# Mutating a nanobody against human DDX18

The target is the helicase ATP-binding domain of human ATP-dependent RNA helicase DDX18.

Target sequence: IRPLLEGRDLLAAAKTGSGKTLAFLIPAVELIVKLRFMPRNGTGVLILSPTRELAMQTFGVLKELMTHHVHTYGLIMGGSNRSAEAQKLGNGINIIVATPGRLLDHMQNTPGFMYKNLQCLVIDEADRILDVGFEEELKQIIKLLPTRRQTMLFSATQTRKVEDLARISLKKEPLY

Starting nanobody, numbered sequentially: DVQLVESGGGLVQPGGSLRLSCAASGFTIRDYAVGWFRQAPGKEREFIGAILRYSDIAYYEVSEKGRFTISRDNSKNTLYLQMNSLRPEDTAVYYCAAIFFPRGIDFYWYWGQGTLVTVSS

The two are predicted to dock like this:
Amino acid sequence: IRPLLEGRDLLAAAKTGSGKTLAFLIPAVELIVKLRFMPRNGTGVLILSPTRELAMQTFGVLKELMTHHVHTYGLIMGGSNRSAEAQKLGNGINIIVATPGRLLDHMQNTPGFMYKNLQCLVIDEADRILDVGFEEELKQIIKLLPTRRQTMLFSATQTRKVEDLARISLKKEPLY
Amino acid sequence: DVQLVESGGGLVQPGGSLRLSCAASGFTIRDYAVGWFRQAPGKEREFIGAILRYSDIAYYEVSEKGRFTISRDNSKNTLYLQMNSLRPEDTAVYYCAAIFFPRGIDFYWYWGQGTLVTVSS
């Protein structure tokens, strides 16, 4: 993270050393509230995690933040009940925490899943997502999403695969 | 002009307490998510916690386990960080921050200049 001398900075592409989950979840929730998303608007924020375990941890924190809001939120991951996920997606989920494989399946095969209004994409632990083999799924997800969005990419390491992902997922240059 | 000005930093002994203040101008603090970060020497900036817009409920990263309390006084347009049971590891520059959305979908944390807290015997 590079601080601005003027005190203005955007946390968009930052290395995470330890559980800065709230630092990206709070802006995500604030965005949905500010834009007054309703279930019919579909998904406004999408958060990708490399594993079920990290997705569940992130979802737990999100659940606490959403306690005082009417917006819908959900967890989409492999190894869970796909039909139940599809029903929730059809009703509209404003904020999704997901693993890449199951998410891509729904984007391609769940007609009621509205993601064309996406405002923010978070790729958490990008190096790990790529290491576990989700590179192609991630590329397809990015291809399907609206290009006019804010993307936050978090990675512990700056591998060649992470640099390639940043190039296709971030518009110009990540904010400092 | 938007400004966040932190104050109240200084030297404090281990086990002591300190309250930091953040005076906001150019915007109404109630209408924004506001919070605190800190940066220890040689380390990356670390999120402490925040209060979301129109709320009195604060959310904290787990590492502080109730030693820190964030509050907001909307009548004074000021955010506070109460720090108790201070340890040498808490030595850092503490930054007040707010989330801004320039027109459209982009957001950023806007930070103040910071106030130094030194915990040393």

Every structure and outcome here is predicted by computation, and none is measured.

## Round 1: D106→Y, Y108→E

In the binder's CDR3, D106 grazes target Q150, and Y108 rests against target R8 and D9. The pair ranks lower than the start, which remains the working design. No reliable pose emerges, so contacts cannot explain the drop.

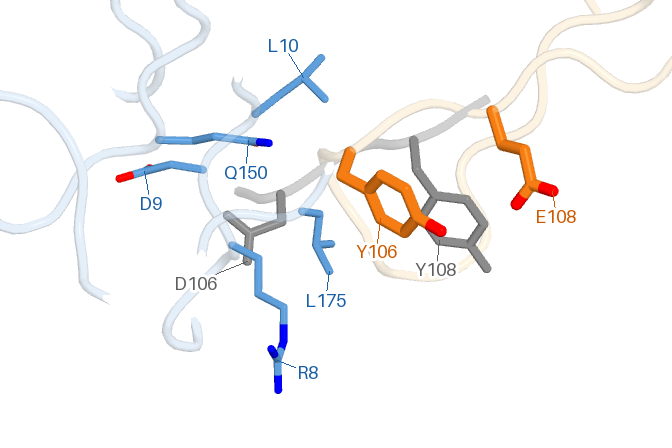
D106→Y and Y108→E near target R8, D9 and Q150, with old side chains gray, new ones orange and target residues blue. The close-ups each come from a single predicted structure, whose polar contacts are dashed; some don't hold up in repeat predictions, and the text doesn't count them.

## Round 2: R30→G, R53→S

Binder R30 in CDR1 has no stable partner, while R53 in CDR2 forms a salt bridge with E30 on a target helix. The predicted effect is positive, and both mutations enter the working design. S53 hydrogen-bonds to target E30 through backbone and side chain. A short donor may suit this carboxylate, though neither mutation is tested alone.

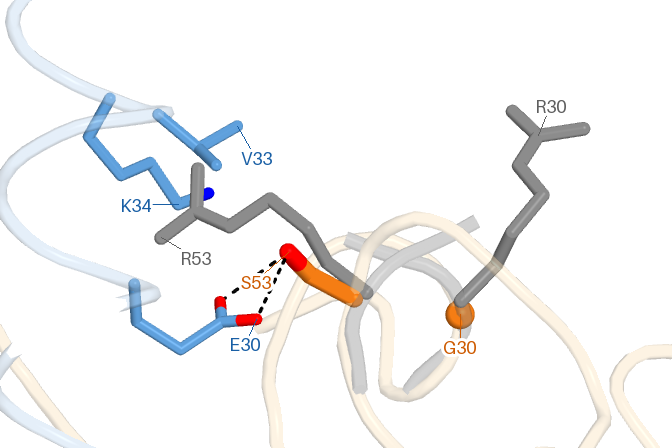
R53→S and R30→G with target E30, V33 and K34.

## Round 3: L52→R, I99→L, R103→S, D106→G

Binder L52 (CDR2) and I99 (CDR3) both meet target I26, with I99 also reaching P27. Binder R103 skims target E6 and G7, and D106 skims Q150. This variant ranks lower and is dropped. In a shifted pose, R52 pairs with target E30, but neither it nor L99 touches I26. Uncovering that hydrophobic residue may outweigh the new salt bridge.

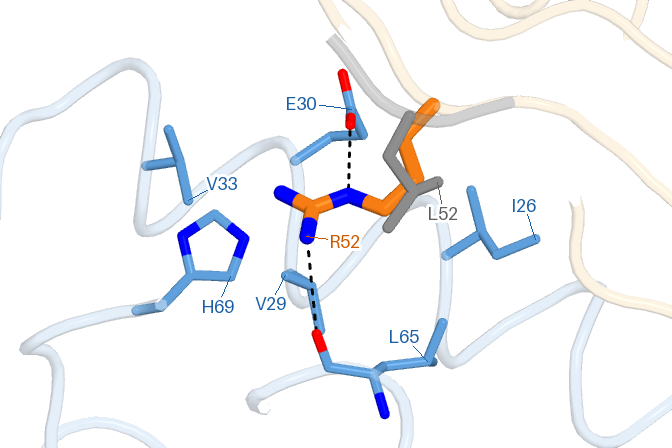
L52→R with target I26, E30, L65 and H69.

## Round 4: A33→K, Y54→T, F107→L, W109→M

Binder A33 (CDR1) touches target E30, and Y54 (CDR2) engages target V29, V33, L65 and H69. In CDR3, F107 lies against target P27, C120, Q150 and M152, and W109 against A23 and P27. The predicted effect is strongly negative, so nothing is kept. The pose is uncertain, but removing three interface aromatics is a plausible cause.

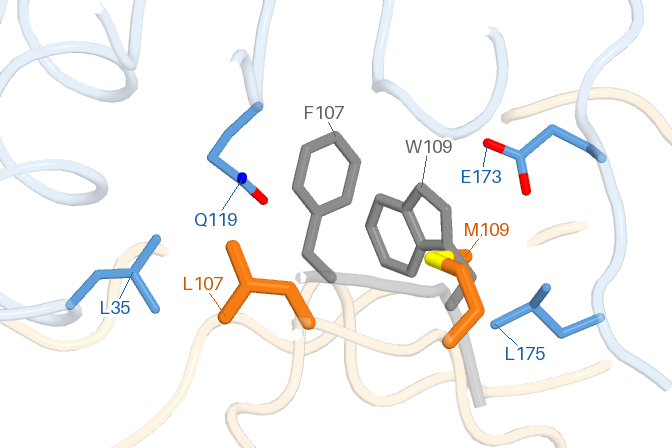
F107→L and W109→M near target L35, Q119 and L175, with the old binder overlaid on the new pose.

## Round 5: A33→G, Y54→R, Y108→E, W109→F

Binder A33, Y54 and W109 start with the same contacts, and Y108 now leans on target L5. The set ranks lower and is discarded. E108 gains hydrogen bonds to the target backbone at E6 and G7, but F109 loses the one to A23. G33 scarcely reaches target E30, and R54 approaches the similarly charged K34. Any of these last three changes could contribute.

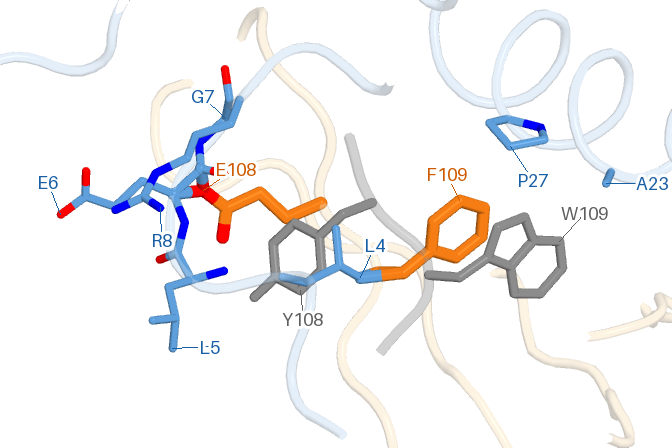
Y108→E and W109→F with target L5, E6, A23 and P27.

## Round 6: Y54→G, D106→R

Binder Y54 hydrogen-bonds to target L65 and H69, whereas D106 only brushes Q150. The predicted effect is about neutral, and the working design stands. The pose moves, G54 loses contact, and R106 finds a salt bridge to target E173 while nearing positive R148. Gains and losses may cancel, or the tyrosine may contribute little.

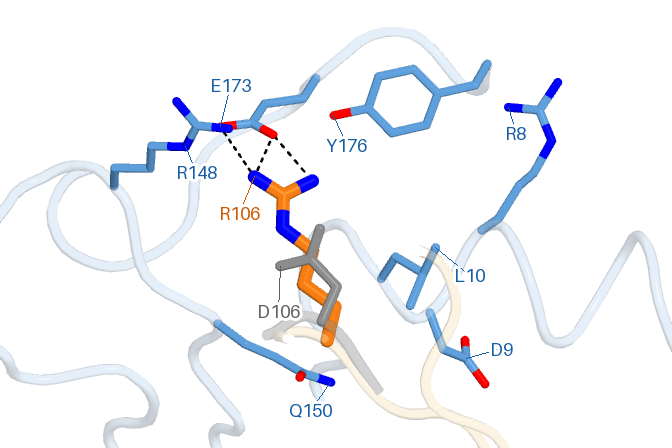
D106→R with target L10, R148 and E173.

## Round 7: D31→W, S53→K, Y59→K

The backbone of binder D31 (CDR1) hydrogen-bonds to target K34. In CDR2, S53 bonds to target E30 and Y59 touches L65. Together the mutations rank lower and are set aside. K53 trades serine's hydrogen bonds for a salt bridge, W31 has no lasting partner, and K59 makes only glancing contact. The charge pair apparently fails to repay the losses.

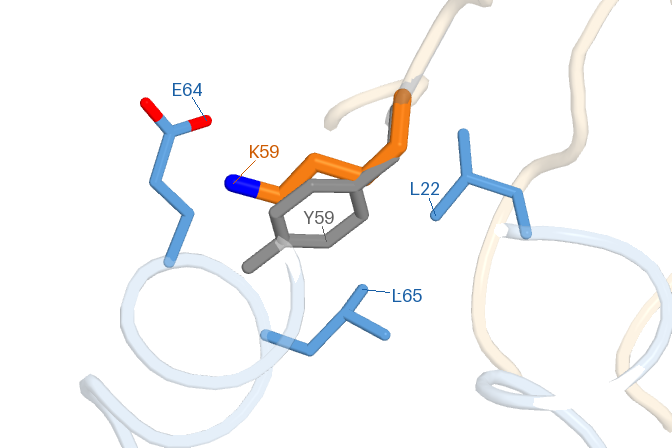
Y59→K with target L22, E64 and L65.

## Round 8: G104→P, D106→R

In CDR3, G104 lightly touches target L31 and L35, as D106 does Q150. The ranking is essentially unchanged, and neither mutation is kept. R106 forms a salt bridge with target D9 and hydrogen-bonds to the backbone of G7 and R149. Losing the bond from binder W109 to target A23 may offset this.

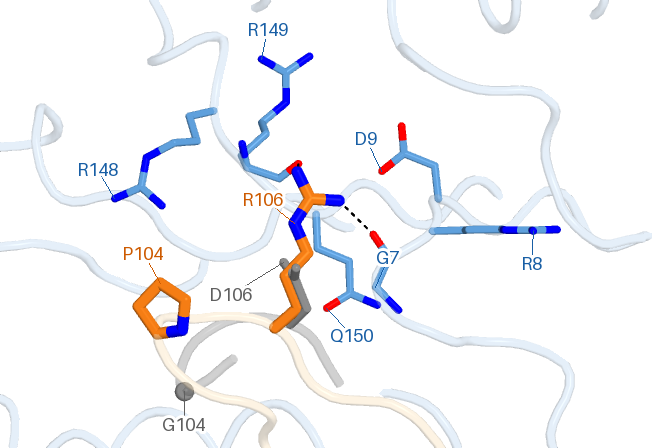
D106→R and G104→P with target G7, D9 and R149.

## Round 9: D56→N, F100→L, D106→R

Binder D56 (CDR2) and F100 (CDR3) have no persistent contacts, and D106 sits at the edge of target Q150. The trio ranks higher and becomes the working design. R106 again bonds to target G7 and R149, despite nearby positive K171, while N56 and L100 stay unengaged. Since D106→R also appears in two neutral rounds, its contacts alone do not explain the gain.

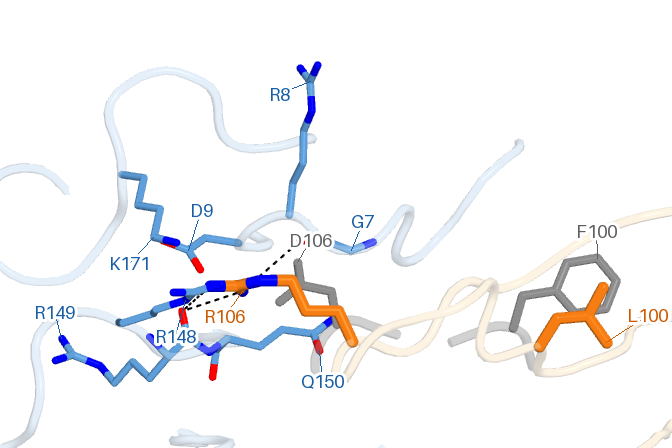
D106→R and F100→L with target G7, R149 and K171.

## Round 10: Y32→A, A33→G

In CDR1, Y32 rests on target K34 and A33 on target E30. Trimming both has a negative predicted effect, and the working design holds. The new residues hardly reach E30, the pose shifts, and binder Y108 leaves target L5. The lost methyl group or glycine's flexibility may unsettle the fit.

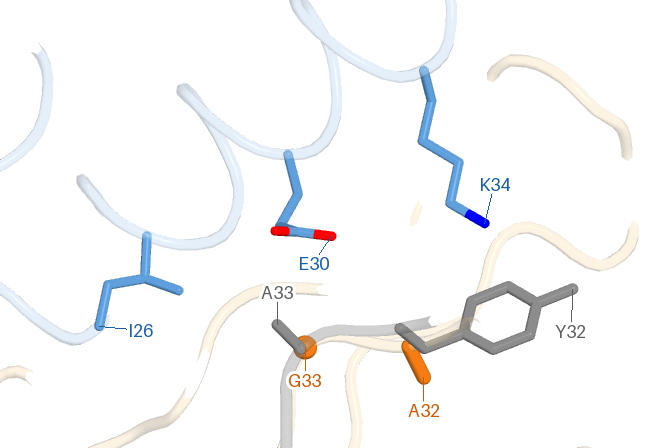
A33→G and Y32→A with target I26, E30 and K34.

## Round 11: Y32→A, V34→T, P102→E

Binder Y32 contacts target K34, while V34 (CDR1) and P102 (CDR3) lack regular partners. The variant ranks about level and is not adopted. A32 loses its contact, and E102 pairs with target R8 but lies near acidic E173, perhaps an even trade. Y32→A seems tolerable here, casting suspicion on A33→G in round 10.

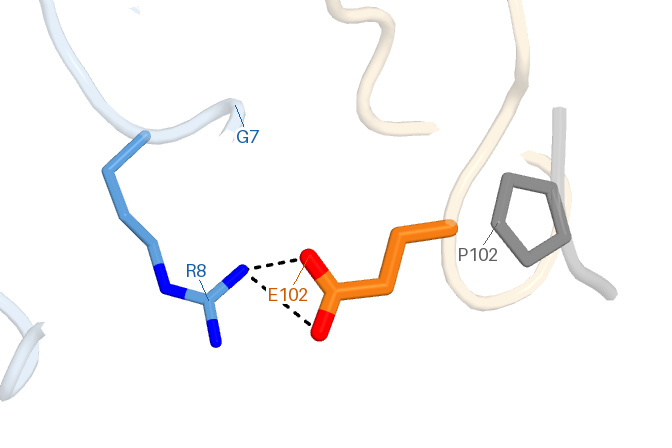
P102→E near target G7 and R8, with the old binder overlaid on the new pose.

## Round 12: A33→N, S53→K, Y54→T, R106→E

Binder A33 and S53 meet target E30, Y54 covers the patch around target V33 and H69, and R106 bonds to target G7 and R149. Here the predicted effect is negative, so none carries forward. N33 hydrogen-bonds to target E30, while K53 and E106 form salt bridges with E30 and K171, respectively. However, the pose moves and binder W109 leaves target P27, suggesting that the polar pairs cost nonpolar fit.

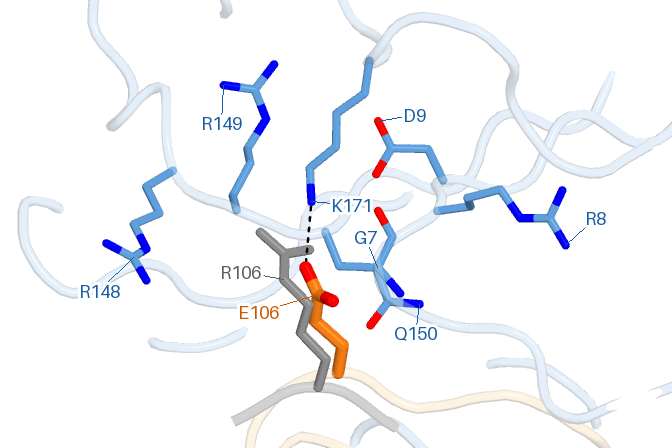
R106→E with target G7, Q150 and K171.

## Round 13: Y32→A, V34→T, Y54→R, P102→E

Round 11's mutations return alongside a change to binder Y54, which touches target V29, V33, L65 and H69. The combination ranks slightly higher, and all four join the working design. T34 and R54 have no stable contacts, while A32 and E102 merely graze target E30 and R8. Comparison with round 11 points to Y54→R in this background, but the contacts do not explain the small gain.

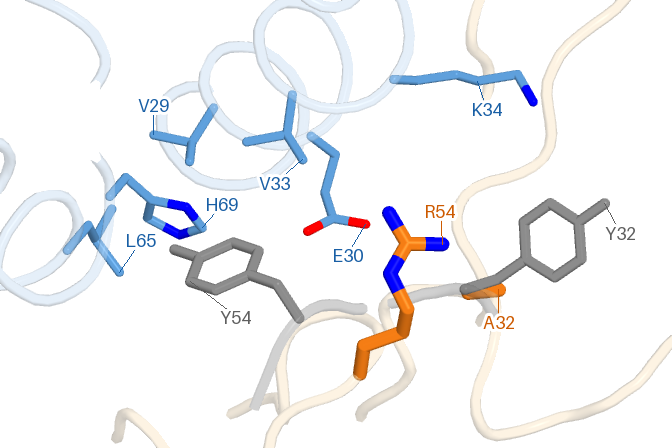
Y54→R and Y32→A with target V33, K34 and H69.

## Round 14: G30→R, E102→P

These reversions replace binder G30, which has no partner, and E102, which skims target R8. With a roughly neutral predicted effect, the working design stays. Neither restored residue holds a contact, suggesting that these positions matter little.

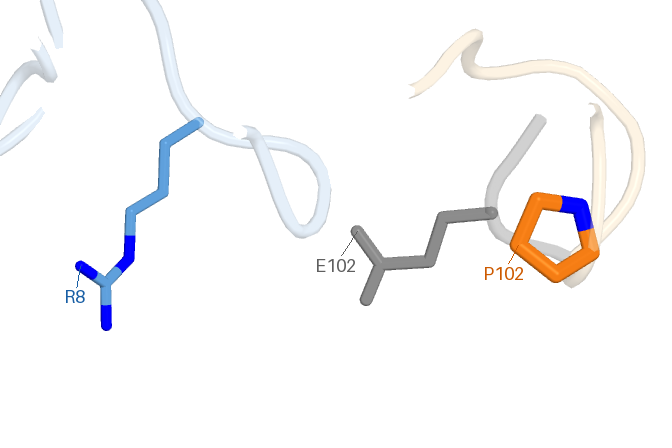
E102→P with target R8.

## Round 15: I99→L, R103→W, F107→N

Binder I99 covers target I26 and P27, and R103 lies near positive target R8. Binder F107 nestles among target P27, L31, C120, Q150 and M152. The result ranks far lower and is dropped. L99 retains its partners and W103 brushes target E6. N107 keeps the backbone bond to target Q150 but loses C120 and M152. A polar amide in this largely hydrophobic site is the likeliest cause, though it is not tested alone.

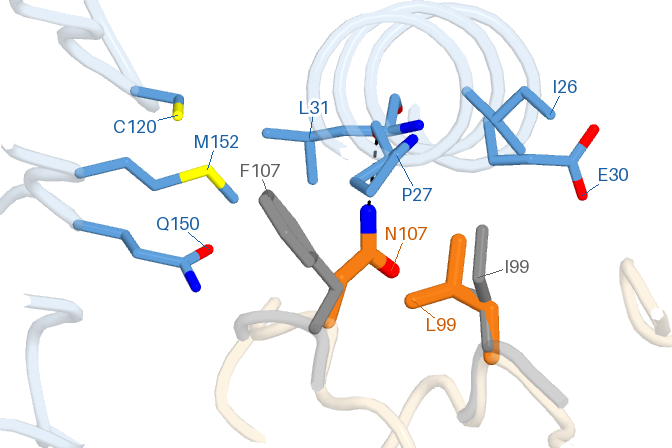
F107→N and I99→L with target P27, L31, C120 and M152.

## Round 16: R54→W, Y59→M, F101→Y, E102→W

Binder R54 is unengaged and E102 grazes target R8. Binder Y59 meets target L22, E64 and L65, while F101 (CDR3) spans target E30, L31 and K34. This set ranks lower and is not kept. W54 reaches target V33 and H69, W102 reaches L4, Y101 hydrogen-bonds to L31, and M59 retains its partners. Yet the shifted pose draws binder F107 off target P27 and Q150, which may explain the loss.

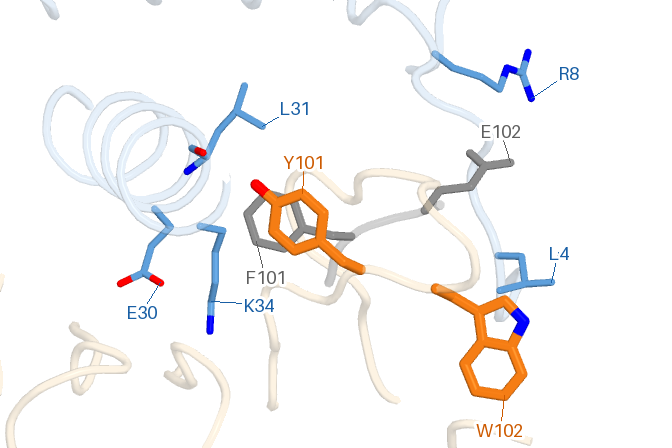
F101→Y and E102→W with target L4, L31 and K34.

## The resulting design

The best design comes from round 13 and carries R30→G, Y32→A, V34→T, R53→S, Y54→R, D56→N, F100→L, P102→E and D106→R. It ranks far higher than the start, with moderate confidence in its predicted interface.

Final sequence: DVQLVESGGGLVQPGGSLRLSCAASGFTIGDAATGWFRQAPGKEREFIGAILSRSNIAYYEVSEKGRFTISRDNSKNTLYLQMNSLRPEDTAVYYCAAILFERGIRFYWYWGQGTLVTVSS

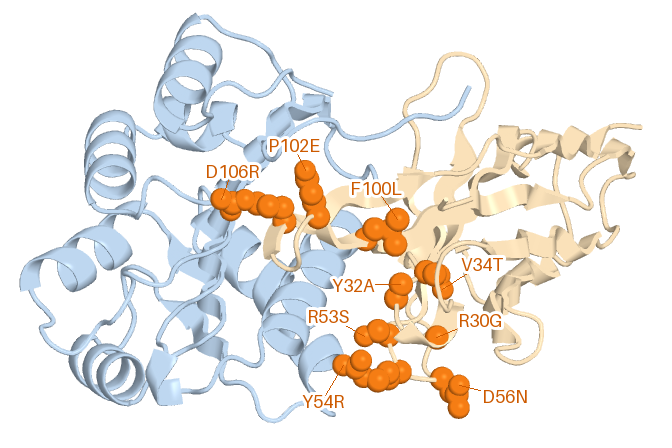
The whole complex, with target pale blue, binder pale orange and side chains that differ from the start as orange spheres.

## What the predictions favor

The predictions favor hydrophobic cover for the target's helical surface from L22 to L31, supplied by binder F37, F47, L52, Y59, I99, F101 and W109. The W109 indole can also donate a hydrogen bond to target A23. An aromatic ring at binder 107, between target P27 and the strands bearing C120 and M152, looks especially valuable, since both of the steepest drops include its removal.

Beside target E30, small residues are favored: alanine at binder 33 and hydrogen-bonding serine at 53. Binder positions 30 and 102 appear permissive. Arginine at 106 is accepted, though its partners vary and it ends up near like-charged target R8.

Because mutations come in groups, these preferences are inferences. They argue against putting polar or charged residues into the hydrophobic contacts, and against adding salt bridges or bulk that displace those contacts.